The target is a BppU N-terminal domain-containing protein from Pseudomonadota, possibly a single domain of it: MAVTVKSAENFSIDQGADFSRTLTVTTDGTTAYDISGLTLQAQMRKSYASTAATTFTCTIVSGTAGTYKLELTDVVTAALDGDTRYVYDVELILADSTIEKVHHGIITVNAEATKI

The starting binder is a nanobody: QVQLVESGGGLVQPGGSLRLSCAASGFTGTILSMGWYRQAPGKQRELVARFFSDGSTYYADSVKGRFTISGDNAKNTVYLQMNSLKPEDTAVYYCNAIIRAASYGGRAQPYWGQGTQVTVSS

Folding the sequences together gives this model.
């Protein structure tokens, strides 16, 4: 039985810009789950079946508040395909080493006009 | 193929010190974090400390100020310096690593060592 709930979150990423988004792990959609000392991982892909993936940097912001950041650098976002939808999910590795999905959704990458 | 090899356990008197080490090998990829869990007889396994690849650390309240975790990324090794040991620290200590192997499409998996006994008694 899962101890967290999987929440849907959709984002936009501007191609060529740094991206950072703070998310909260919950037990029921509202109650924060303590993620102190735990590890998160997340990727985005054009489809779930795609072999190509872009990996987020995941950083805990406040473990007791269940908050963490998903981040990509401007170099990474510049390499994404503009005007394209991607899927993503986030996994939390629990203290007993079981893995739970905590977030998922659609990411829209906005194409850039400035190409320097 | 992934191997985690712990060392440094043993018998020590209260107030003493031990240094545990754990080296990871047998993979191609990236270690996201390494840490130590412990399990005393009849108790649940608990997270003691974790070292993250960005250099940050986590400690359980019961060991803060007494234990220090550190890592040597070049050697894929984590260390746990255990000072001011108490009888309640007696347990089997397990190394845990979260490793994103290249061969799994970039998905990280947990791996465990075999454990090393730490006994604190007079």
């Amino acid at each position: 039985m899962a101890v967290t709930v999987k929440s849907a979150e959709n984002f936009s990423i501007d191609q060529g810009a740094d991206f950072s988004r703070t998310l909260t792990v919950t037990t029921d959609g509202t109650t924060a789950y303590d993620i102190s000392g735990l590890t998160l991982q997340a990727q985005m892909r054009k489809s779930y079946a795609s072999t190509a993936a872009t990996t987020f940097t995941c950083t805990i912001v406040s473990g007791t508040a269940g908050t963490y950041k998903l981040e990509l650098t401007d170099v990474v976002t510049a390499a994404l395909d503009g005007d394209t939808r991607y899927v993503y999910d986030v996994e939390l590795i629990l203290a007993d080493s079981t893995i739970e999905k905590v977030h998922h959704g659609i990411i829209t990458v906005n194409a850039e006009a400035t190409k320097i | 193929q992934v191997q985690l090899v712990e060392s440094g356990g043993g018998l020590v008197q209260p107030g003493g010190s031990l240094r545990l080490s754990c080296a990871a090998s047998g993979f191609t990829g990236t270690i996201l974090s390494m840490g130590w869990y412990r399990q005393a007889p009849g108790k649940q396994r608990e997270l003691v400390a974790r070292f993250f690849s960005d250099g940050s650390t986590y400690y359980a309240d019961s060991v803060k100020g007494r234990f220090t975790i550190s890592g040597d990324n070049a050697k894929n090794t984590v260390y746990l310096q255990m000072n001011s040991l108490k009888p309640e620290d007696t347990a089997v200590y397990y190394c845990n690593a979260i490793i994103r192997a290249a061969s799994y499409g970039g998905r990280a998996q947990p791996y465990w060592g075999q454990g090393t006994q730490v006994t604190v008694s007079s």

The site spans target strand residues T39 to Q43, R45, C58 to I60 and several from D89 to K101, plus loop residues such as S36 to L38 and A95. Numbering is sequential along each chain, with no antibody scheme, and mutations are always in the binder. All structures and effects on binding here are computed, not measured.

Problem: Does the R107Y variant represent a predicted improvement in binding?

Solution: Yes, an improvement. In CDR3, arginine forms a salt bridge with target E91 but sits near the like charge of target K101. Tyrosine lies against target Q41, A42, Q43 and E91, hydrogen bonding to D89 and the backbones of Q43 and D89. That network probably outweighs the salt bridge. This design becomes the parent sequence, on which further mutations are made.

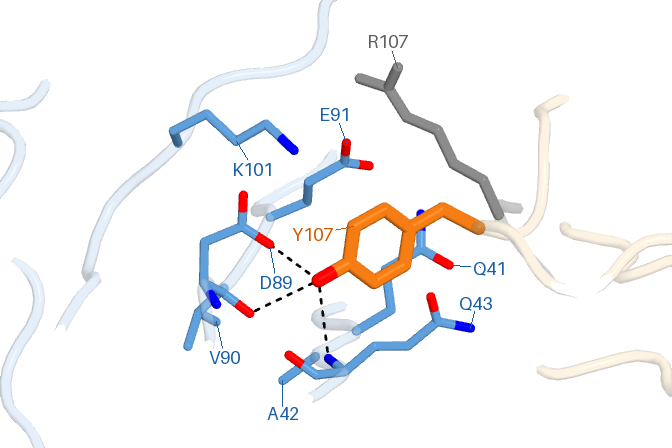
R107Y is shown with the old side chain gray, the new one orange and target residues, including Q43, D89 and E91, blue. Each close-up shows one of several predicted models, with close polar atoms joined by dashes; the description keeps to bonds found in a majority of the models.

Problem: With F52R, is modelled binding tightened or loosened?

Solution: Greatly loosened, by the look of it. The CDR2 phenylalanine rests on target G37 and L38, which arginine only grazes, and binder Y107 loses its bond to the target D89 backbone. A flat ring seems to suit this loop.

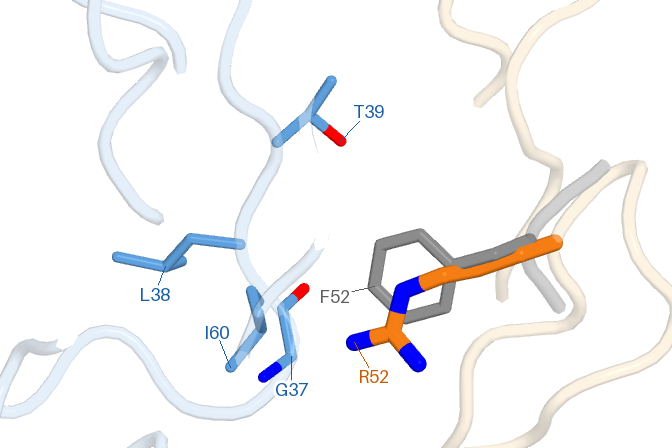
F52R is shown beside target G37, L38 and I60.

Problem: If you tried Y58T with Y107L, what outcome would you anticipate?

Solution: A steep predicted decline. In the parent sequence, Y58 of CDR2 covers target S36 and G37 while Y107 supplies its hydrogen bonds. With both replaced, the binder cannot be placed reliably, so contacts cannot apportion the blame.

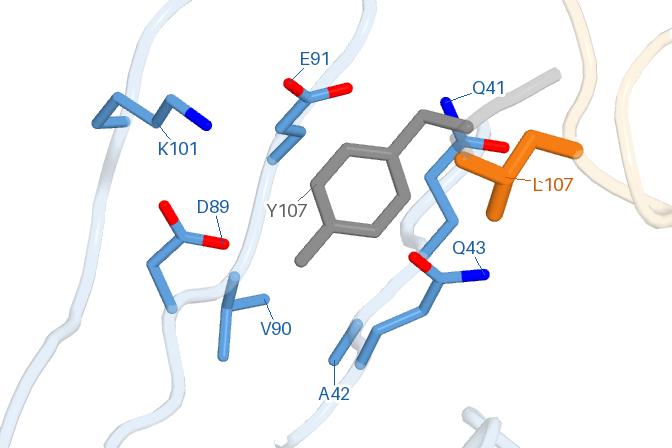
Y107L is shown near target Q43, D89 and E91.

Problem: Would the Y107F variant be expected to outcompete the parent sequence?

Solution: No, it is predicted to lose. Without the hydroxyl, the bonds to target Q43 and D89 vanish, and the ring only brushes Q41 and E91. Neighbouring CDR3 backbone bonds break or shift too, suggesting that the hydroxyl positions the loop.

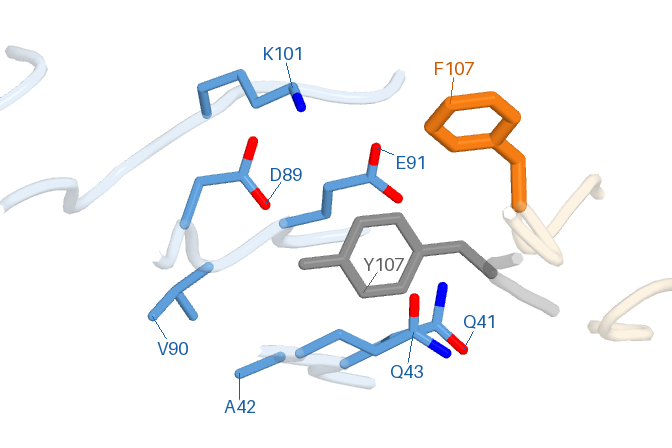
Y107F is shown among target Q41, Q43, D89 and E91.

Problem: Does F52R with Y107R represent a predicted improvement?

Solution: No, a large regression. R52 hydrogen bonds to the target L38 backbone and R107 regains the salt bridge to target E91, but these apparently cannot replace two packed rings and the tyrosine's bonds.

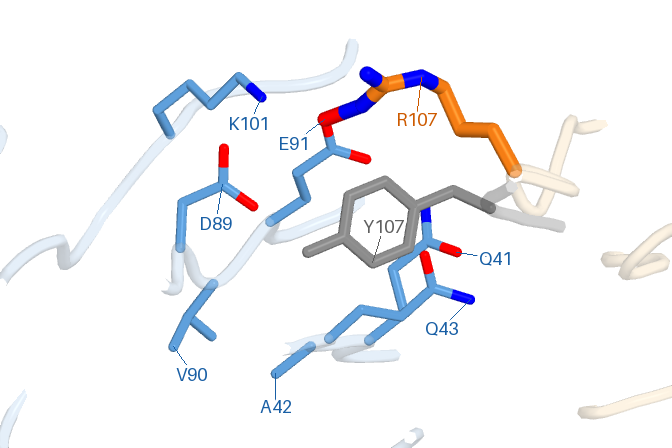
Y107R is shown near target D89, E91 and K101.

Problem: With Y107L alone, is modelled binding tightened or loosened?

Solution: Much loosened, it appears. Leucine merely skims target Q41 and Q43, and its side chain cannot make tyrosine's hydrogen bonds. Hydrophobicity alone seems a poor match for this polar patch.

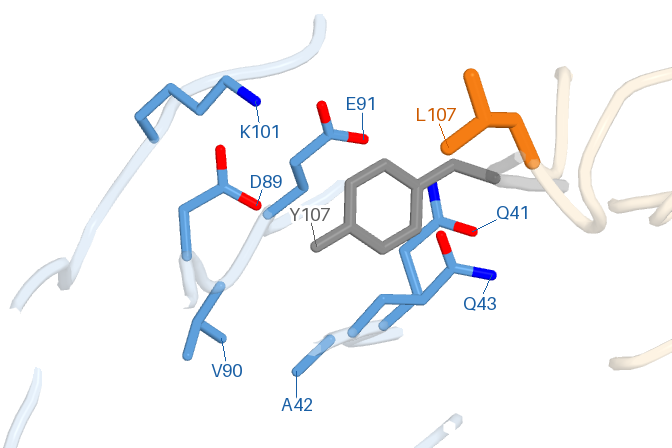
Y107L is shown beside target Q41, Q43 and D89.

Problem: If you tried N96G with Y107I, what would you anticipate?

Solution: A sharp decline in predicted binding. N96 in CDR3 has only a glancing contact with target S97, so losing Y107 is the likelier cause. The design has no dependable pose, however, and neither mutation is isolated.

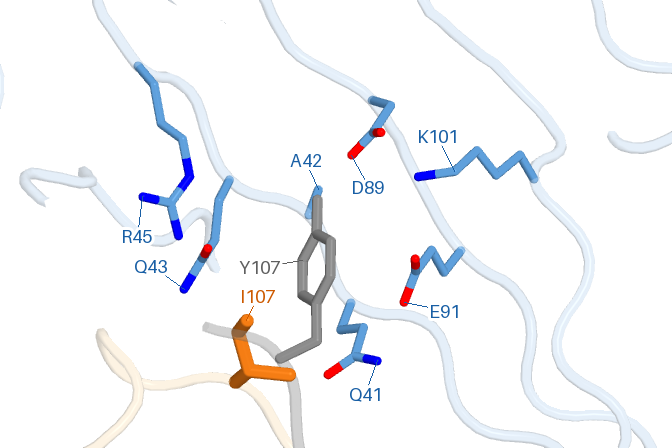
Y107I is shown near target Q43, R45 and D89.

Problem: Would the I98Y variant be expected to outcompete the parent sequence?

Solution: No, it is expected to lose. In CDR3, isoleucine contacts target T39 and I93, whereas tyrosine keeps only I93. Binder framework residues Y37 and W112 also lose contacts with target A95 and S97, respectively, perhaps because the ring props the surfaces apart.

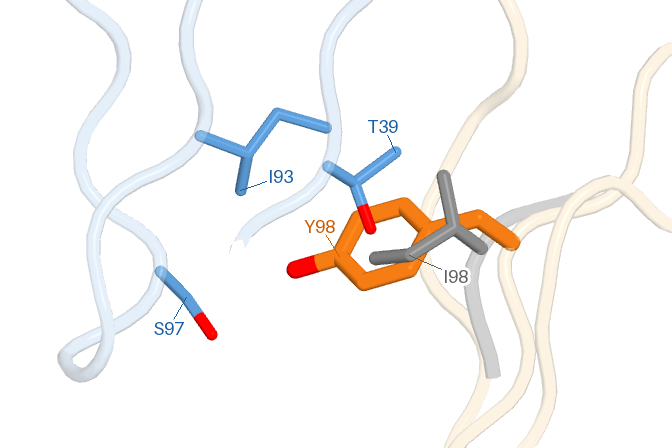
I98Y is shown with target T39, I93 and S97.

Problem: Does F52T with Y58S represent a predicted improvement?

Solution: No, a major regression. Neither small side chain keeps its predecessor's hold on the target's S36 to L38 loop. The binder shifts, and although its N96 gains a bond to target S97, its S33, L47 and R50 lose contacts at target T39 and G37. Together, the rings probably seat CDR2.

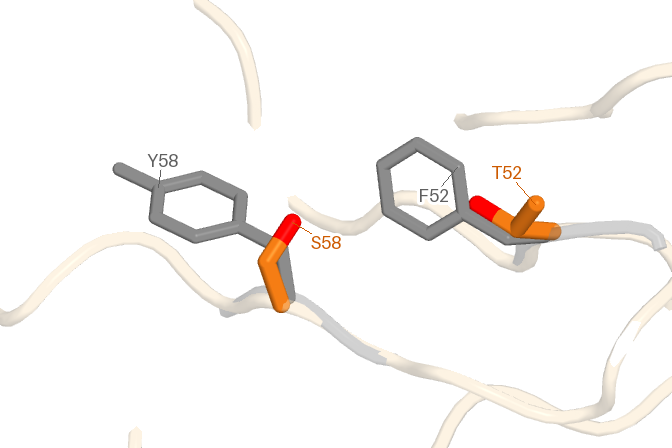
F52T and Y58S are shown with the old binder laid onto the new pose and no target residue close enough to draw.

Problem: With R100K and G106E, is modelled binding tightened or loosened?

Solution: Loosened, by the look of it. In CDR3, lysine skims target Q43 and T55 just as arginine does, while glutamate loses glycine's backbone bond to Q43. Binder Y104 gains contact with target A52. Glycine's flexibility may matter, though the two mutations are not separated.

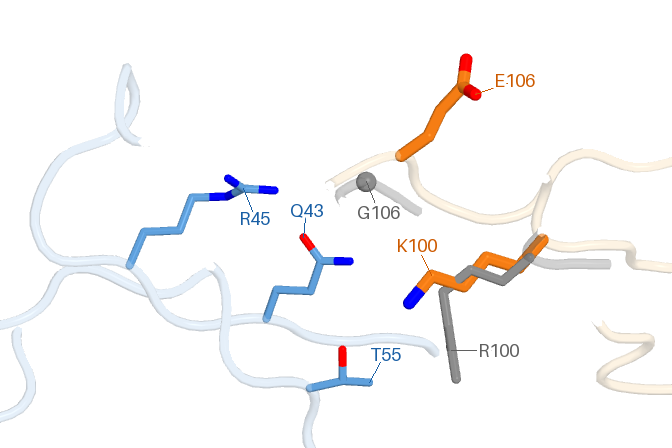
R100K and G106E are shown near target Q43, R45 and T55.

Problem: If you tried I98F, what outcome would you anticipate?

Solution: A predicted decline. Phenylalanine retains isoleucine's contacts with target T39 and I93, yet binder W112 again loses its hold on target S97. Both rings tried here thus appear too bulky for the neighbouring framework contacts.

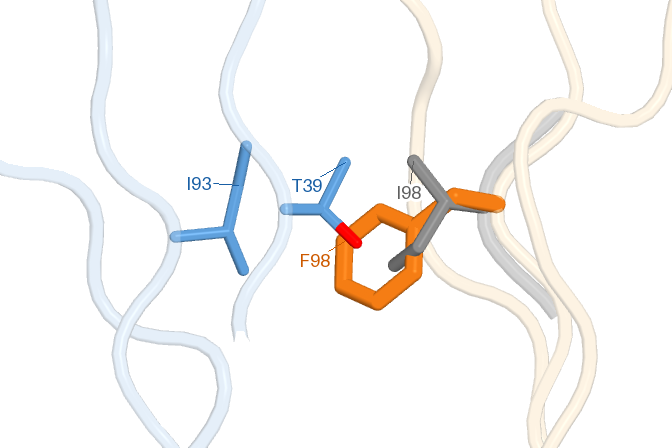
I98F is shown beside target T39 and I93.

Problem: Would the Y58I variant be expected to outcompete the parent sequence?

Solution: No, it is predicted to lose heavily. No reliable pose emerges, so the new contacts are unknown. Tyrosine's flat face plausibly fits over target S36 and G37 in a way that a branched chain cannot.

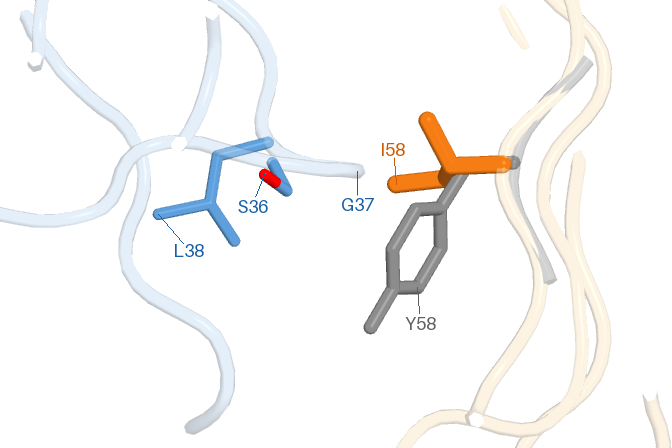
Y58I is laid onto the parent sequence's pose beside target S36, G37 and L38.

Problem: Does the L32F variant represent a predicted improvement?

Solution: No, a regression. The CDR1 leucine sits against target T39, while phenylalanine makes only light contact with T39 and Q41. Binder F52 also slips off target L38, so the larger side chain may disturb the fit nearby.

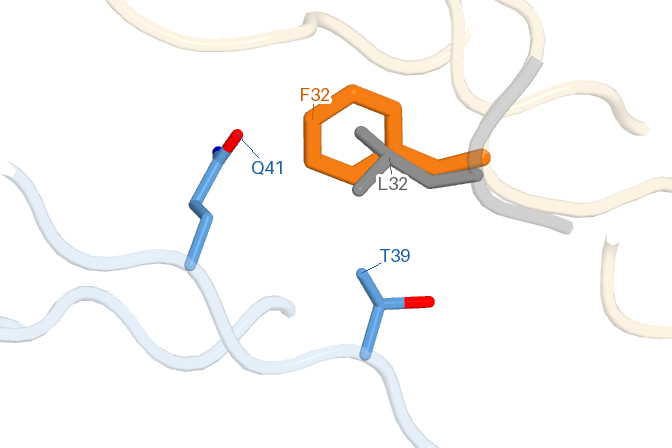
L32F is shown beside target T39 and Q41.

Problem: With A102S and Y107R, is modelled binding tightened or loosened?

Solution: Loosened, it seems. CDR3 position 102 makes no lasting target contact as either residue. R107 trades the tyrosine network for the salt bridge to target E91, again near the positive target K101. That exchange probably explains the loss, since the starting binder, with R107 but without A102S, also trails the parent sequence.

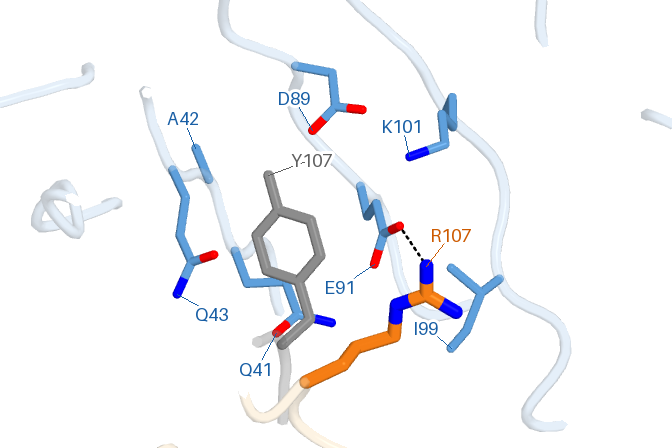
Y107R is shown near target Q43, D89, E91 and K101.

Problem: If you tried Y58L with Y107T, what would you anticipate?

Solution: A large predicted decline. The design gives up one tyrosine over target S36 and G37 and another bonded to target Q43 and D89. Its placement is too uncertain to show what leucine and threonine do, or which costs more.

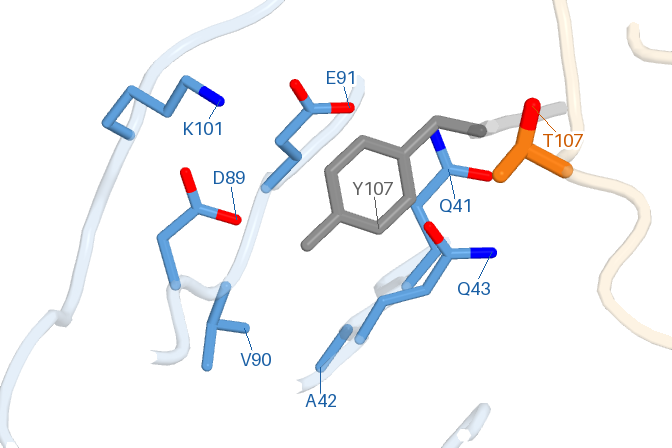
Y107T is shown among target Q41, Q43, D89 and E91.

Problem: Would the F52Y variant be expected to outcompete the parent sequence?

Solution: Yes, it is predicted to win. Tyrosine keeps the ring against target G37 and L38 and adds hydrogen bonds to both backbones. These apparently outweigh the loss of binder G105's backbone bond to target R45. This design, carrying R107Y and F52Y, is now the parent sequence.

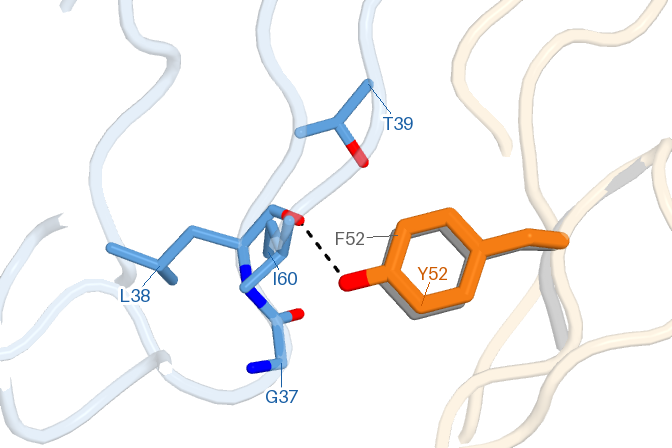
F52Y is shown beside target G37, L38 and I60.

Problem: Does D54Y with A101P represent a predicted improvement?

Solution: Yes, an improvement. In CDR2, aspartate hardly reaches target T59, whereas tyrosine lies against it and hydrogen bonds to the target I60 backbone. Position 101 has no persistent target contact either way, though proline may stiffen CDR3. Binder Y52 and R100 settle onto target I60 and T55, respectively, while binder W112 loses packing against target S97. The pair is tried only together, so neither takes the credit, and both join the parent sequence.

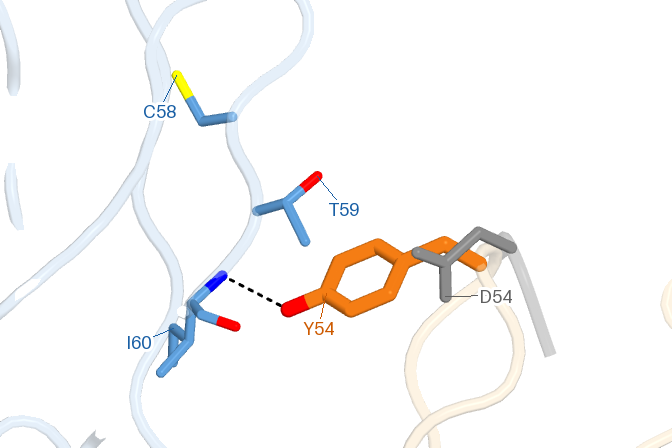
D54Y is shown beside target C58, T59 and I60.

Problem: With G105R, is modelled binding tightened or loosened?

Solution: Loosened, by the look of it. In the current parent sequence, this CDR3 glycine again makes a backbone bond to target R45, but arginine only brushes R45 and T51. Binder Y104 takes over that bond, while G106 loses its bond to target Q43 and Y107 loses contact with target A42 and the D89 backbone. A bulky positive side chain beside target R45 may distort the loop.

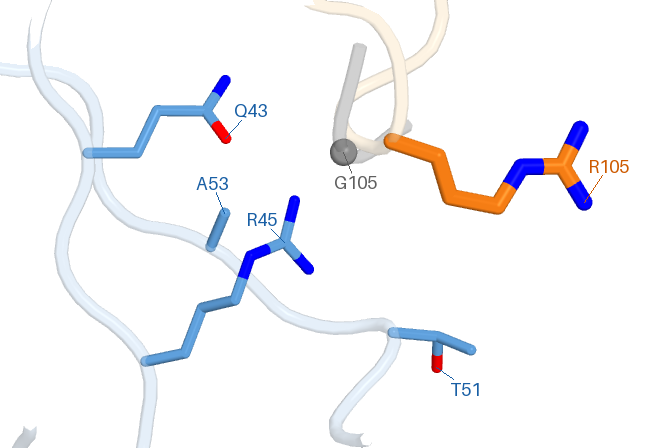
G105R is shown near target Q43, R45 and T51.

Problem: If you tried L32N, what outcome would you anticipate?

Solution: A severe drop in predicted binding. Asparagine gives up leucine's contact with target T39 and only grazes Q41, and binder R100 no longer rests on target T55. A short polar side chain seems unable to replace leucine's nonpolar fit.

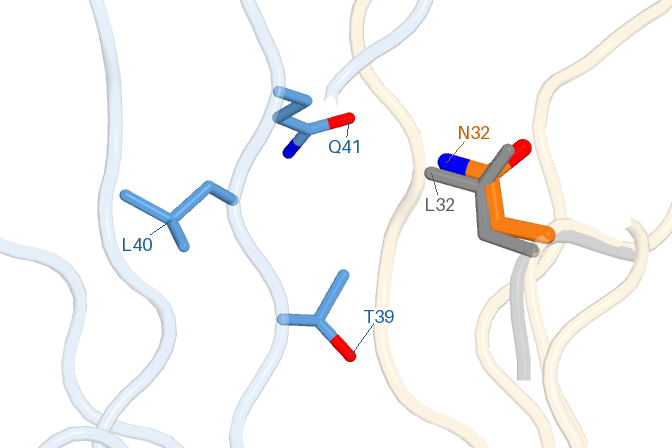
L32N is shown beside target T39, L40 and Q41.

The best design overall carries F52Y, D54Y, A101P and R107Y. Its interface is confidently modelled, and it is predicted to bind far better than the starting nanobody.

Its sequence is: QVQLVESGGGLVQPGGSLRLSCAASGFTGTILSMGWYRQAPGKQRELVARFYSYGSTYYADSVKGRFTISGDNAKNTVYLQMNSLKPEDTAVYYCNAIIRPASYGGYAQPYWGQGTQVTVSS

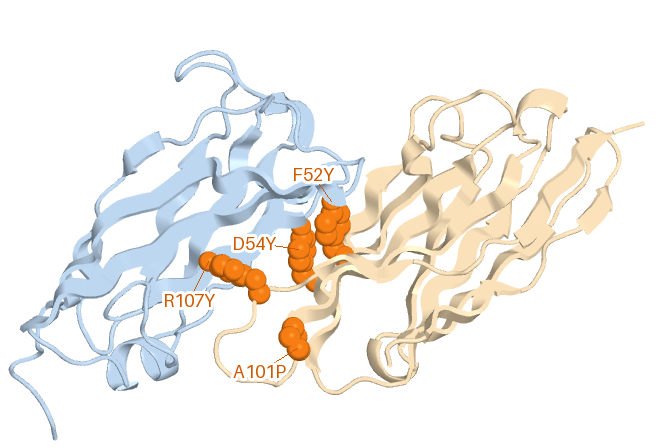
The whole final complex is shown with the target pale blue, the binder pale orange and the side chains that differ from the start as orange spheres.

What does this target want from a binder? The predictions favor tyrosines that combine ring packing with hydrogen bonds to the target backbone: binder Y107 at target Q43 and D89, Y52 at G37 and L38, and Y54, tried only alongside P101, at T59 and I60. They also favor keeping binder Y58 over target S36 and G37, and medium aliphatic side chains at binder positions 32 and 98, against target T39. Glycines at binder positions 105 and 106 appear to help the CDR3 backbone bond to target R45 and Q43. Binder S33, Y37, L47, R50, A108 and P110 add contacts whose importance is untested.

The predictions disfavor removing the rings at binder positions 52 and 58, adding rings at 32 or 98, and placing asparagine at 32 or long charged side chains in the glycine pair. At 107, neither a salt bridge nor a purely hydrophobic side chain is predicted to match tyrosine.